Biochemist: The target is a tetratricopeptide repeat protein from Streptosporangiales.

Target sequence: DHPHTLASRANLAGVLADRGRWEEAEAEERAVYQAFSRVLGEDHPETLTSRANLANVLGQRGRWEEAEAEQRATLEVRRRVLGEDHPETLTSRANLAGVLADRGRWEEAEAEHRAVYQAFSRVLGE

Starting minibinder: MESKKEILKKMLKEAPIDELAGLIILLAHVQNDYPLTKETFEKLKRKYGFSPSKKIKKFIEEL

Structure prediction before any mutation:
Amino acid sequence: DHPHTLASRANLAGVLADRGRWEEAEAEERAVYQAFSRVLGEDHPETLTSRANLANVLGQRGRWEEAEAEQRATLEVRRRVLGEDHPETLTSRANLAGVLADRGRWEEAEAEHRAVYQAFSRVLGE
Amino acid sequence: MESKKEILKKMLKEAPIDELAGLIILLAHVQNDYPLTKETFEKLKRKYGFSPSKKIKKFIEEL
């Protein structure tokens, strides 16, 4: 689990996802996440990025309960480490809203979408 | 001529729920004065895993 090897695996996971090879993308992203978590810790930006990307792949595979759980976990860490208004925190909230919509929870999804838009408008100085 | 930031802000106002994450990343990138080029867009797309709409693709193609 050398850092250069993990970076290469993360790139591979991205290429697999771009090509719609979701099963292979999930396997690679899970391995990368687990390795980054072990080497760098759960709160490290690279670990969080890998976890969020895993959640996105799970969502593409229709595993929406798992996708939601991973997005919520990522969001909680980003909220604590980066703050409520950080673009990566808001991205996690936006991704969560997408999963909620996929699960048919449109009222919750719309509320999250509105909240994220309003928060990001503040970040932009609107 | 509208700036990249202003164009992306307009896209954000009209964004469907599944495009919000990608537009946030692009706007944050431009807000921090990082260059937004075809190359950096592909890196951002790959790193954060978002699927750009036709409007976003056209915007990038016209940079």

Structural biologist: All structures and binding changes here come from computed predictions of each mutant's interface, not from measurements.

Biochemist: Do the binder swaps L12F and R46K damage binding?

Structural biologist: They do; predicted binding suffers. In the starting binder, L12 on helix 1 rests against target Y117 and F120, while R46 on helix 3 forms a salt bridge with target D18. The mutant has no reliable placement, so its contacts can't explain the loss. The starting design remains the incumbent, the one we build on.

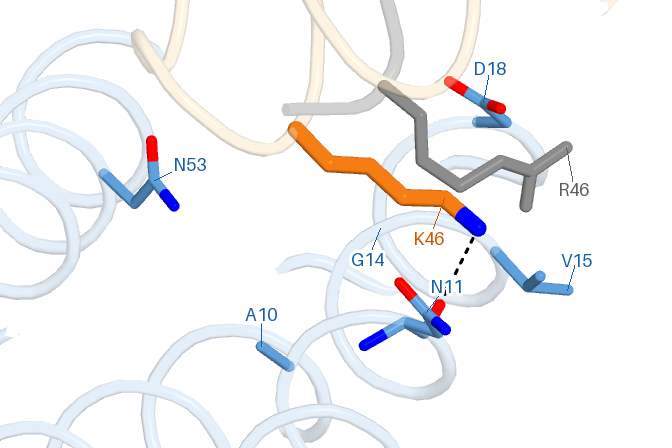
Binder swap R46K, old side chain gray and new orange, with target A10, N11, G14, V15, D18 and N53 in blue. Only one of the repeated predictions is pictured each time, with dashes for its possible hydrogen bonds; the description keeps to bonds found in a majority of the models.

Biochemist: What consequence does L12I with R46K have?

Structural biologist: Predicted binding becomes weaker, and the pose is uncertain. Isoleucine branches closer to the backbone than leucine, which may fit target Y117 and F120 less well. But both mutants so far share R46K, so the lysine could equally be responsible.

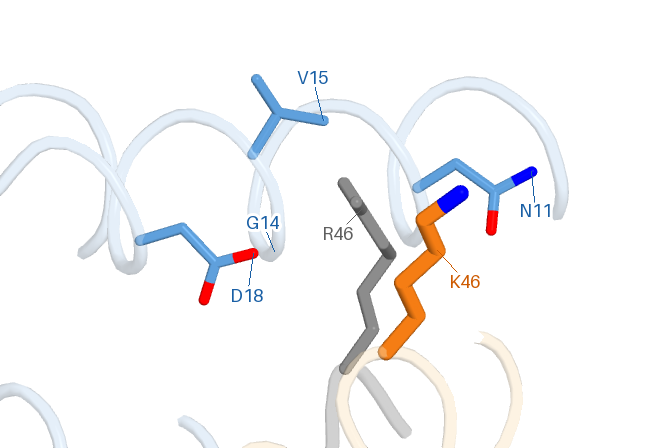
Binder swap R46K, overlaid on the earlier pose, near target N11, G14, V15 and D18.

Biochemist: How would you sort L12M with I24L: stronger, weaker or unchanged?

Structural biologist: A weaker binder, by prediction. The binder's I24, on helix 2, nestles against target P87, L90 and F120, and its L12 shares that F120. Both swaps stay hydrophobic, yet no dependable pose emerges, suggesting that shape matters here too.

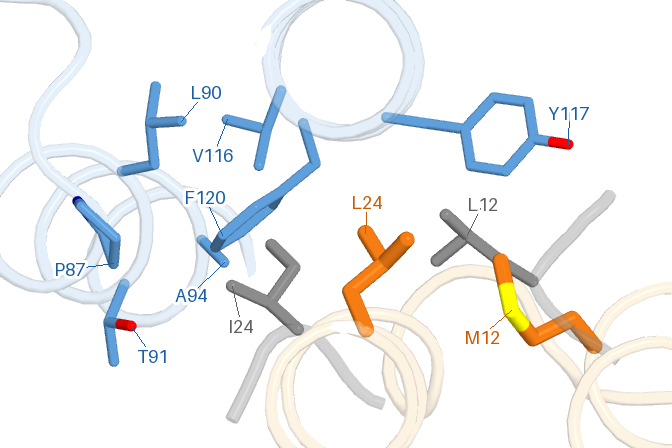
Binder swaps I24L and L12M near target P87, L90, Y117 and F120.

Biochemist: After L27M and Y48K, does the binder attach better?

Structural biologist: No, it is predicted to attach less well. Binder L27 lies against target F120, and binder Y48 hydrogen-bonds to target E88. Lysine could in principle pair with that glutamate, but the mutant's placement is too doubtful to tell.

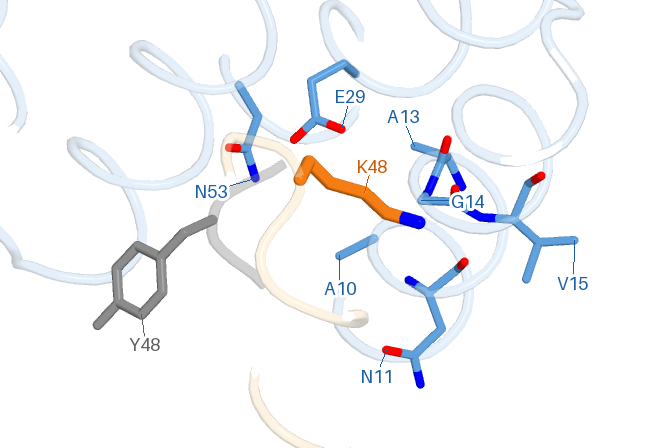
Binder swap Y48K, overlaid on the earlier pose, with target residues including A10, E29 and N53.

Biochemist: Could I17K, Q31I and P35E boost affinity?

Structural biologist: No, they are expected to reduce it. On the binder's helix 2, I17 sits among target A97, A109 and H113, and Q31 meets target L124; its loop residue P35 has no lasting contact. Burying a charge at 17 is a plausible cost, though no clear pose supports that inference.

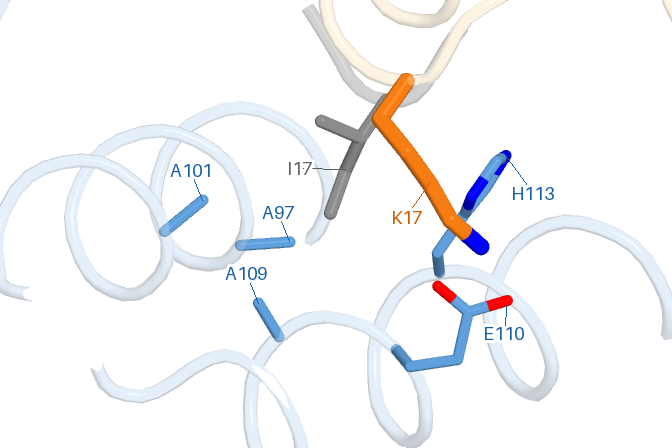
Binder swap I17K, overlaid on the earlier pose, near target A97, A109 and H113.

Biochemist: Assess whether S3T, L12Y and G49A damage binding.

Structural biologist: They don't; predicted binding improves, and this becomes the incumbent. Binder Y12 keeps leucine's packing against target Y117 and F120, reaches L124, and hydrogen-bonds to S121 and the backbones of Y117 and S121. Tyrosine seems suited to a greasy patch with a polar rim. The binder's loop G49 only grazes target N53 and N56, whereas A49 packs against A52 and N53 and makes backbone hydrogen bonds to N56 and N95. Position 3 has no persistent contact either way. Elsewhere, binder L20 gains target Y117, while binder Y48 loses its hydrogen bond to E88 and binder K9 its packing on E126. The credit can't be divided among the swaps.

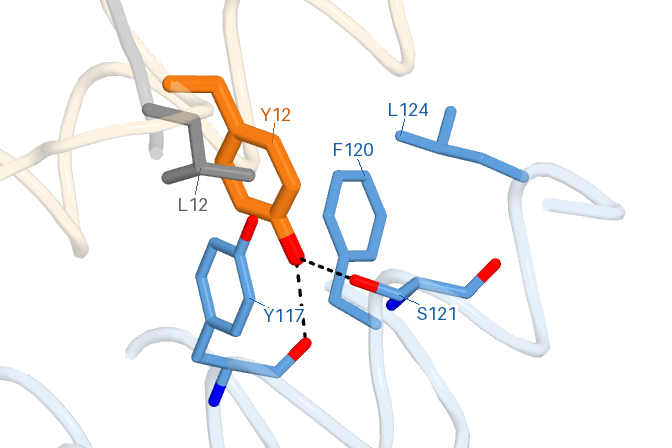
Binder swap L12Y near target Y117, F120, S121 and L124.

Biochemist: What do Y12N and E42R do to binding?

Structural biologist: It becomes far weaker in the prediction, with no trustworthy pose. Asparagine can hydrogen-bond, but lacks the ring and reach that Y12 uses around target F120 and S121. E42R should relieve repulsion between binder helix 3 and target D18, yet any benefit fails to rescue the pair.

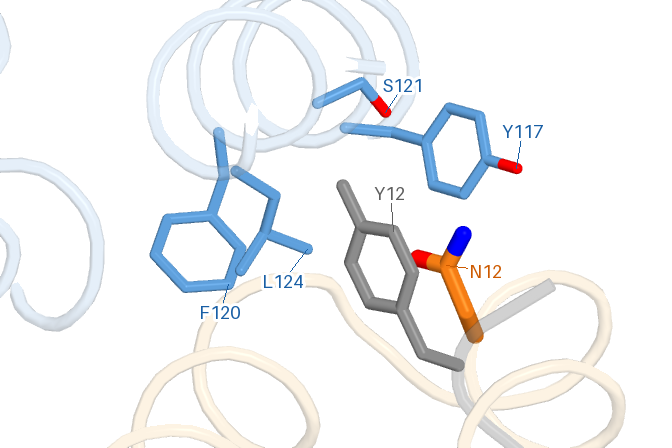
Binder swap Y12N, overlaid on the earlier pose, near target Y117, F120, S121 and L124.

Biochemist: Stronger, weaker or no change for K45R with R46K?

Structural biologist: Much weaker, as modelled. In the incumbent, binder K45 pairs with target D18, while binder R46 bridges to target E29 and leans on A10 and N53. The exchange preserves charge but leaves the pose unresolved, so side-chain length and geometry probably count.

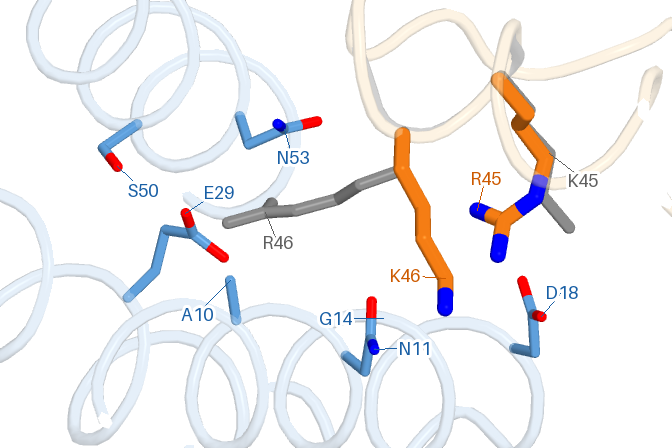
Binder swaps R46K and K45R, overlaid on the earlier pose, near target A10, D18, E29 and N53.

Biochemist: Does the binder hold on better with A15M, E42R and A49G?

Structural biologist: No, its predicted hold is far poorer, and its placement unclear. Binder A15 hydrogen-bonds through its backbone to target H113, which methionine could also do. Glycine at 49 removes the methyl group beside target A52 and N53 and may loosen the loop, but E42R, near target D18, is again a suspect.

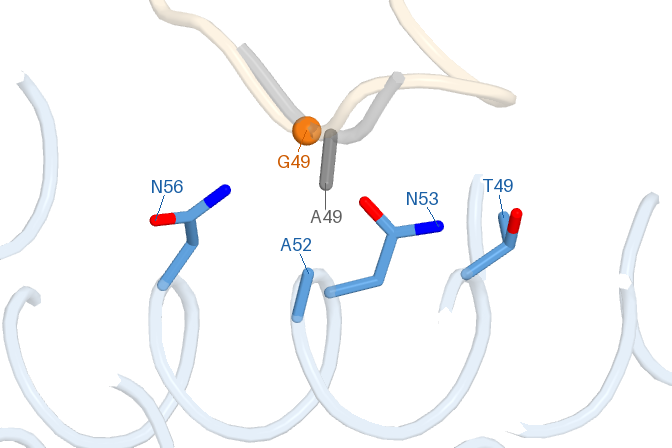
Binder swap A49G near target T49, A52, N53 and N56.

Biochemist: Could Y12L with I24V raise affinity?

Structural biologist: No, computed affinity falls, and the pose shifts. Binder L12 retains only packing against target Y117, without tyrosine's hydrogen bonds. Binder V24 leaves target P87 and L90 for Y117 and L124, keeping F120. New contacts appear, including binder I17 with target R114, but I17 loses target A97 and binder A15 loses its bond to H113. Together, Y12 and I24 appear to keep the binder in register.

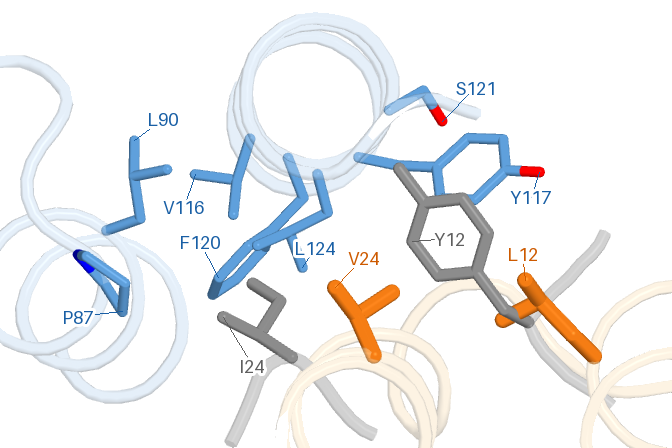
Binder swaps I24V and Y12L near target P87, L90, Y117, F120 and L124.

Biochemist: Do K13R and A28G harm binding?

Structural biologist: They do; predicted binding suffers badly, with no settled pose. Binder K13 bonds to target Y117 through its backbone, which arginine retains. Binder A28 touches target P87; glycine gives up that methyl group and may destabilize helix 2, though neither swap is tested alone.

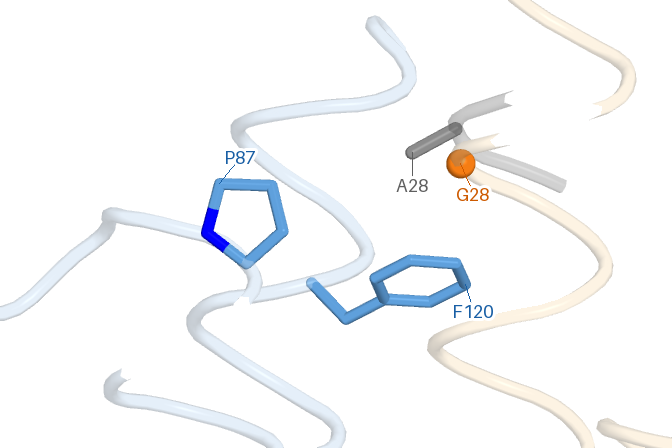
Binder swap A28G near target P87 and F120.

Biochemist: What follows from Y12E with Q31M?

Structural biologist: Modelled binding becomes much weaker. Binder Q31 only brushes target L124 in the incumbent, so Y12 has more to lose. Glutamate would put a charge where the ring meets target Y117, F120 and L124, a likely penalty, although the mutant can't be placed reliably.

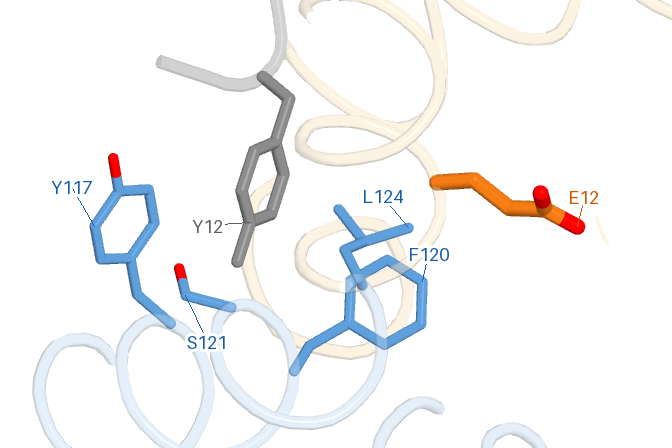
Binder swap Y12E, overlaid on the earlier pose, near target Y117, F120, S121 and L124.

Biochemist: Which bin takes P16E with S51K: stronger, weaker or unchanged?

Structural biologist: Far stronger, by prediction, and both swaps join the incumbent. The binder's loop S51 scarcely reaches target N56, whereas K51 lies along target Q60 and hydrogen-bonds to it. Lysine's long chain and terminal amine suit that double role. Binder position 16 just skims target H113 before and after. The contacts point toward K51, but replacing a loop proline could also matter.

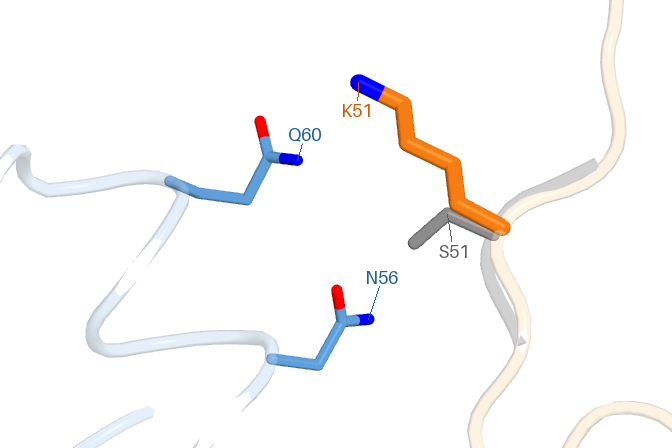
Binder swap S51K near target N56 and Q60.

Biochemist: Is attachment better after A28I and K47T?

Structural biologist: No, it is predicted to be far worse, with no convincing pose. Isoleucine may fit awkwardly where binder A28 meets target P87, and threonine may disturb the backbone hydrogen bond from binder K47 to target T49. Both newcomers are beta-branched, which helices tend to disfavor.

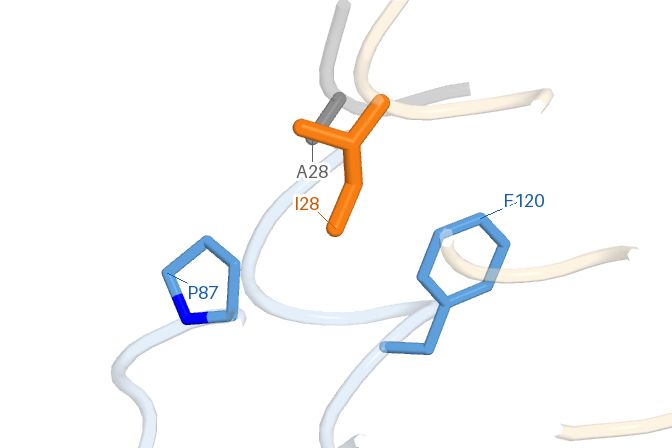
Binder swap A28I near target P87 and F120.

Biochemist: Might A21F and Q31H strengthen binding?

Structural biologist: No, they are expected to weaken it greatly. Binder A21 lightly contacts target T91, A94 and N95, as binder Q31 does L124. A light contact needn't mean room for a phenyl ring, so crowding is possible, but the mutant's arrangement is uncertain.

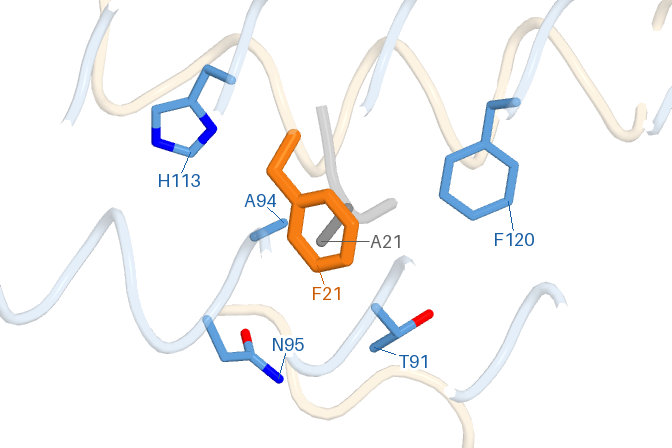
Binder swap A21F near target T91, A94, N95, H113 and F120.

Biochemist: Assess whether Y12H with R46D hurts binding.

Structural biologist: It does; computed binding drops sharply, and no firm pose remains. Histidine may be too short to reproduce tyrosine's bonds around target S121. Aspartate replaces the binder's positive partner for target E29 with a like charge. Either could account for the loss.

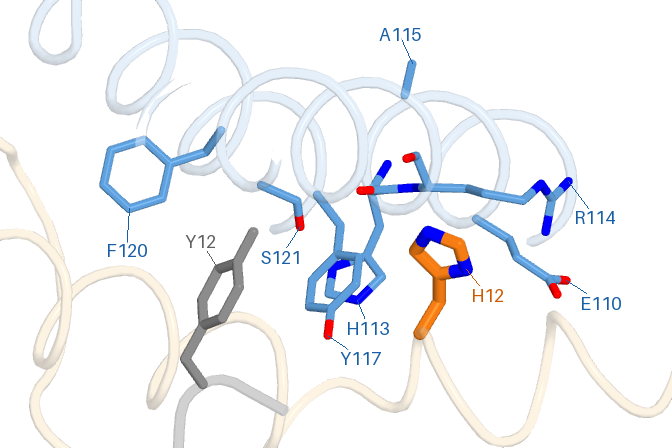
Binder swap Y12H, overlaid on the earlier pose, near target H113, Y117, F120 and S121.

Biochemist: What is the effect of M11K with A49F?

Structural biologist: Predicted binding becomes far weaker. Binder M11 has no consistent target contact, though it might support the binder's fold. Phenylalanine may overfill the spot where binder A49 meets target A52 and N53. Without a credible pose, both ideas stay tentative.

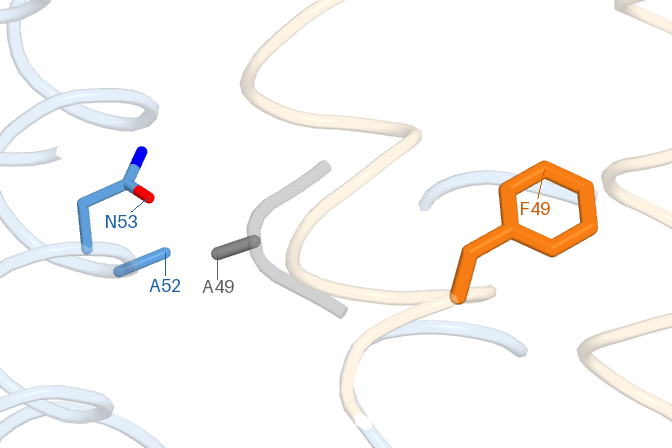
Binder swap A49F, overlaid on the earlier pose, near target A52 and N53.

Biochemist: Sort A28N with K55R: stronger, weaker or no change?

Structural biologist: Stronger, as predicted, so both are kept. Binder N28 preserves alanine's contact with target P87 and extends to F120, showing that a polar side chain can contribute packing. Position 55, on binder helix 4, has no sustained contact as either residue. N28 is the likelier contributor, though it isn't isolated.

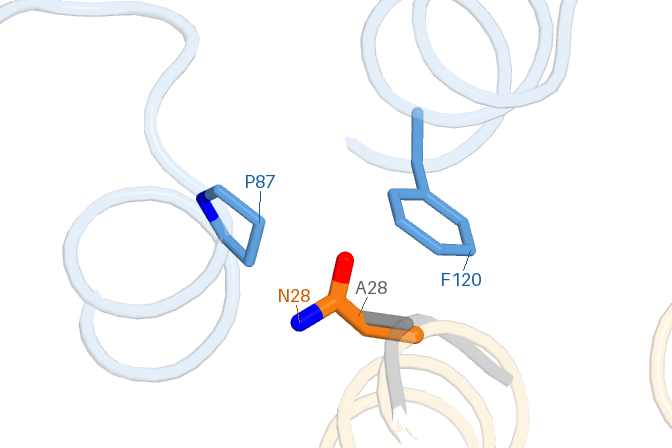
Binder swap A28N near target P87 and F120.

Biochemist: Which design comes out best overall?

Structural biologist: This incumbent, predicted to bind far better than the start. It carries S3T, L12Y, P16E, A28N, G49A, S51K and K55R.

Final sequence: METKKEILKKMYKEAEIDELAGLIILLNHVQNDYPLTKETFEKLKRKYAFKPSKRIKKFIEEL

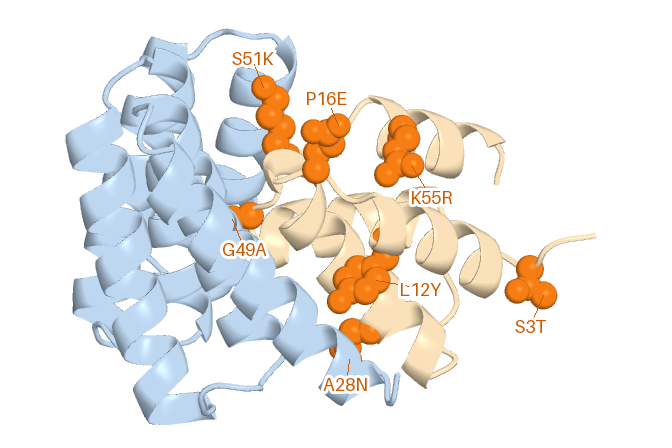
The final complex, target pale blue and binder pale orange, with side chains that differ from the start as orange spheres.

Biochemist: What does this target want from a binder?

Structural biologist: The predictions favor tyrosine at binder position 12, packing against target Y117, F120 and L124 while bonding to S121. They favor a hydrophobic face on binder helix 2, made of I17, L20, I24, I25 and L27, covering the target from L90 and A97 across to H113 and F120. Asparagine fits at binder position 28, beside target P87.

On the more polar side, they favor binder K45 and R46 opposite target D18 and E29, a small alanine at 49 against target A52 and N53, and a long hydrogen-bond donor, lysine, at 51 reaching target Q60.

They disfavor mutants that give up the binder's Y12 or R46, reshape I24, put a charge at 17, add aromatic bulk at 21 or 49, or place glycine at 28 or 49 or isoleucine at 28. Every mutant combines swaps, so each single-position preference remains an inference.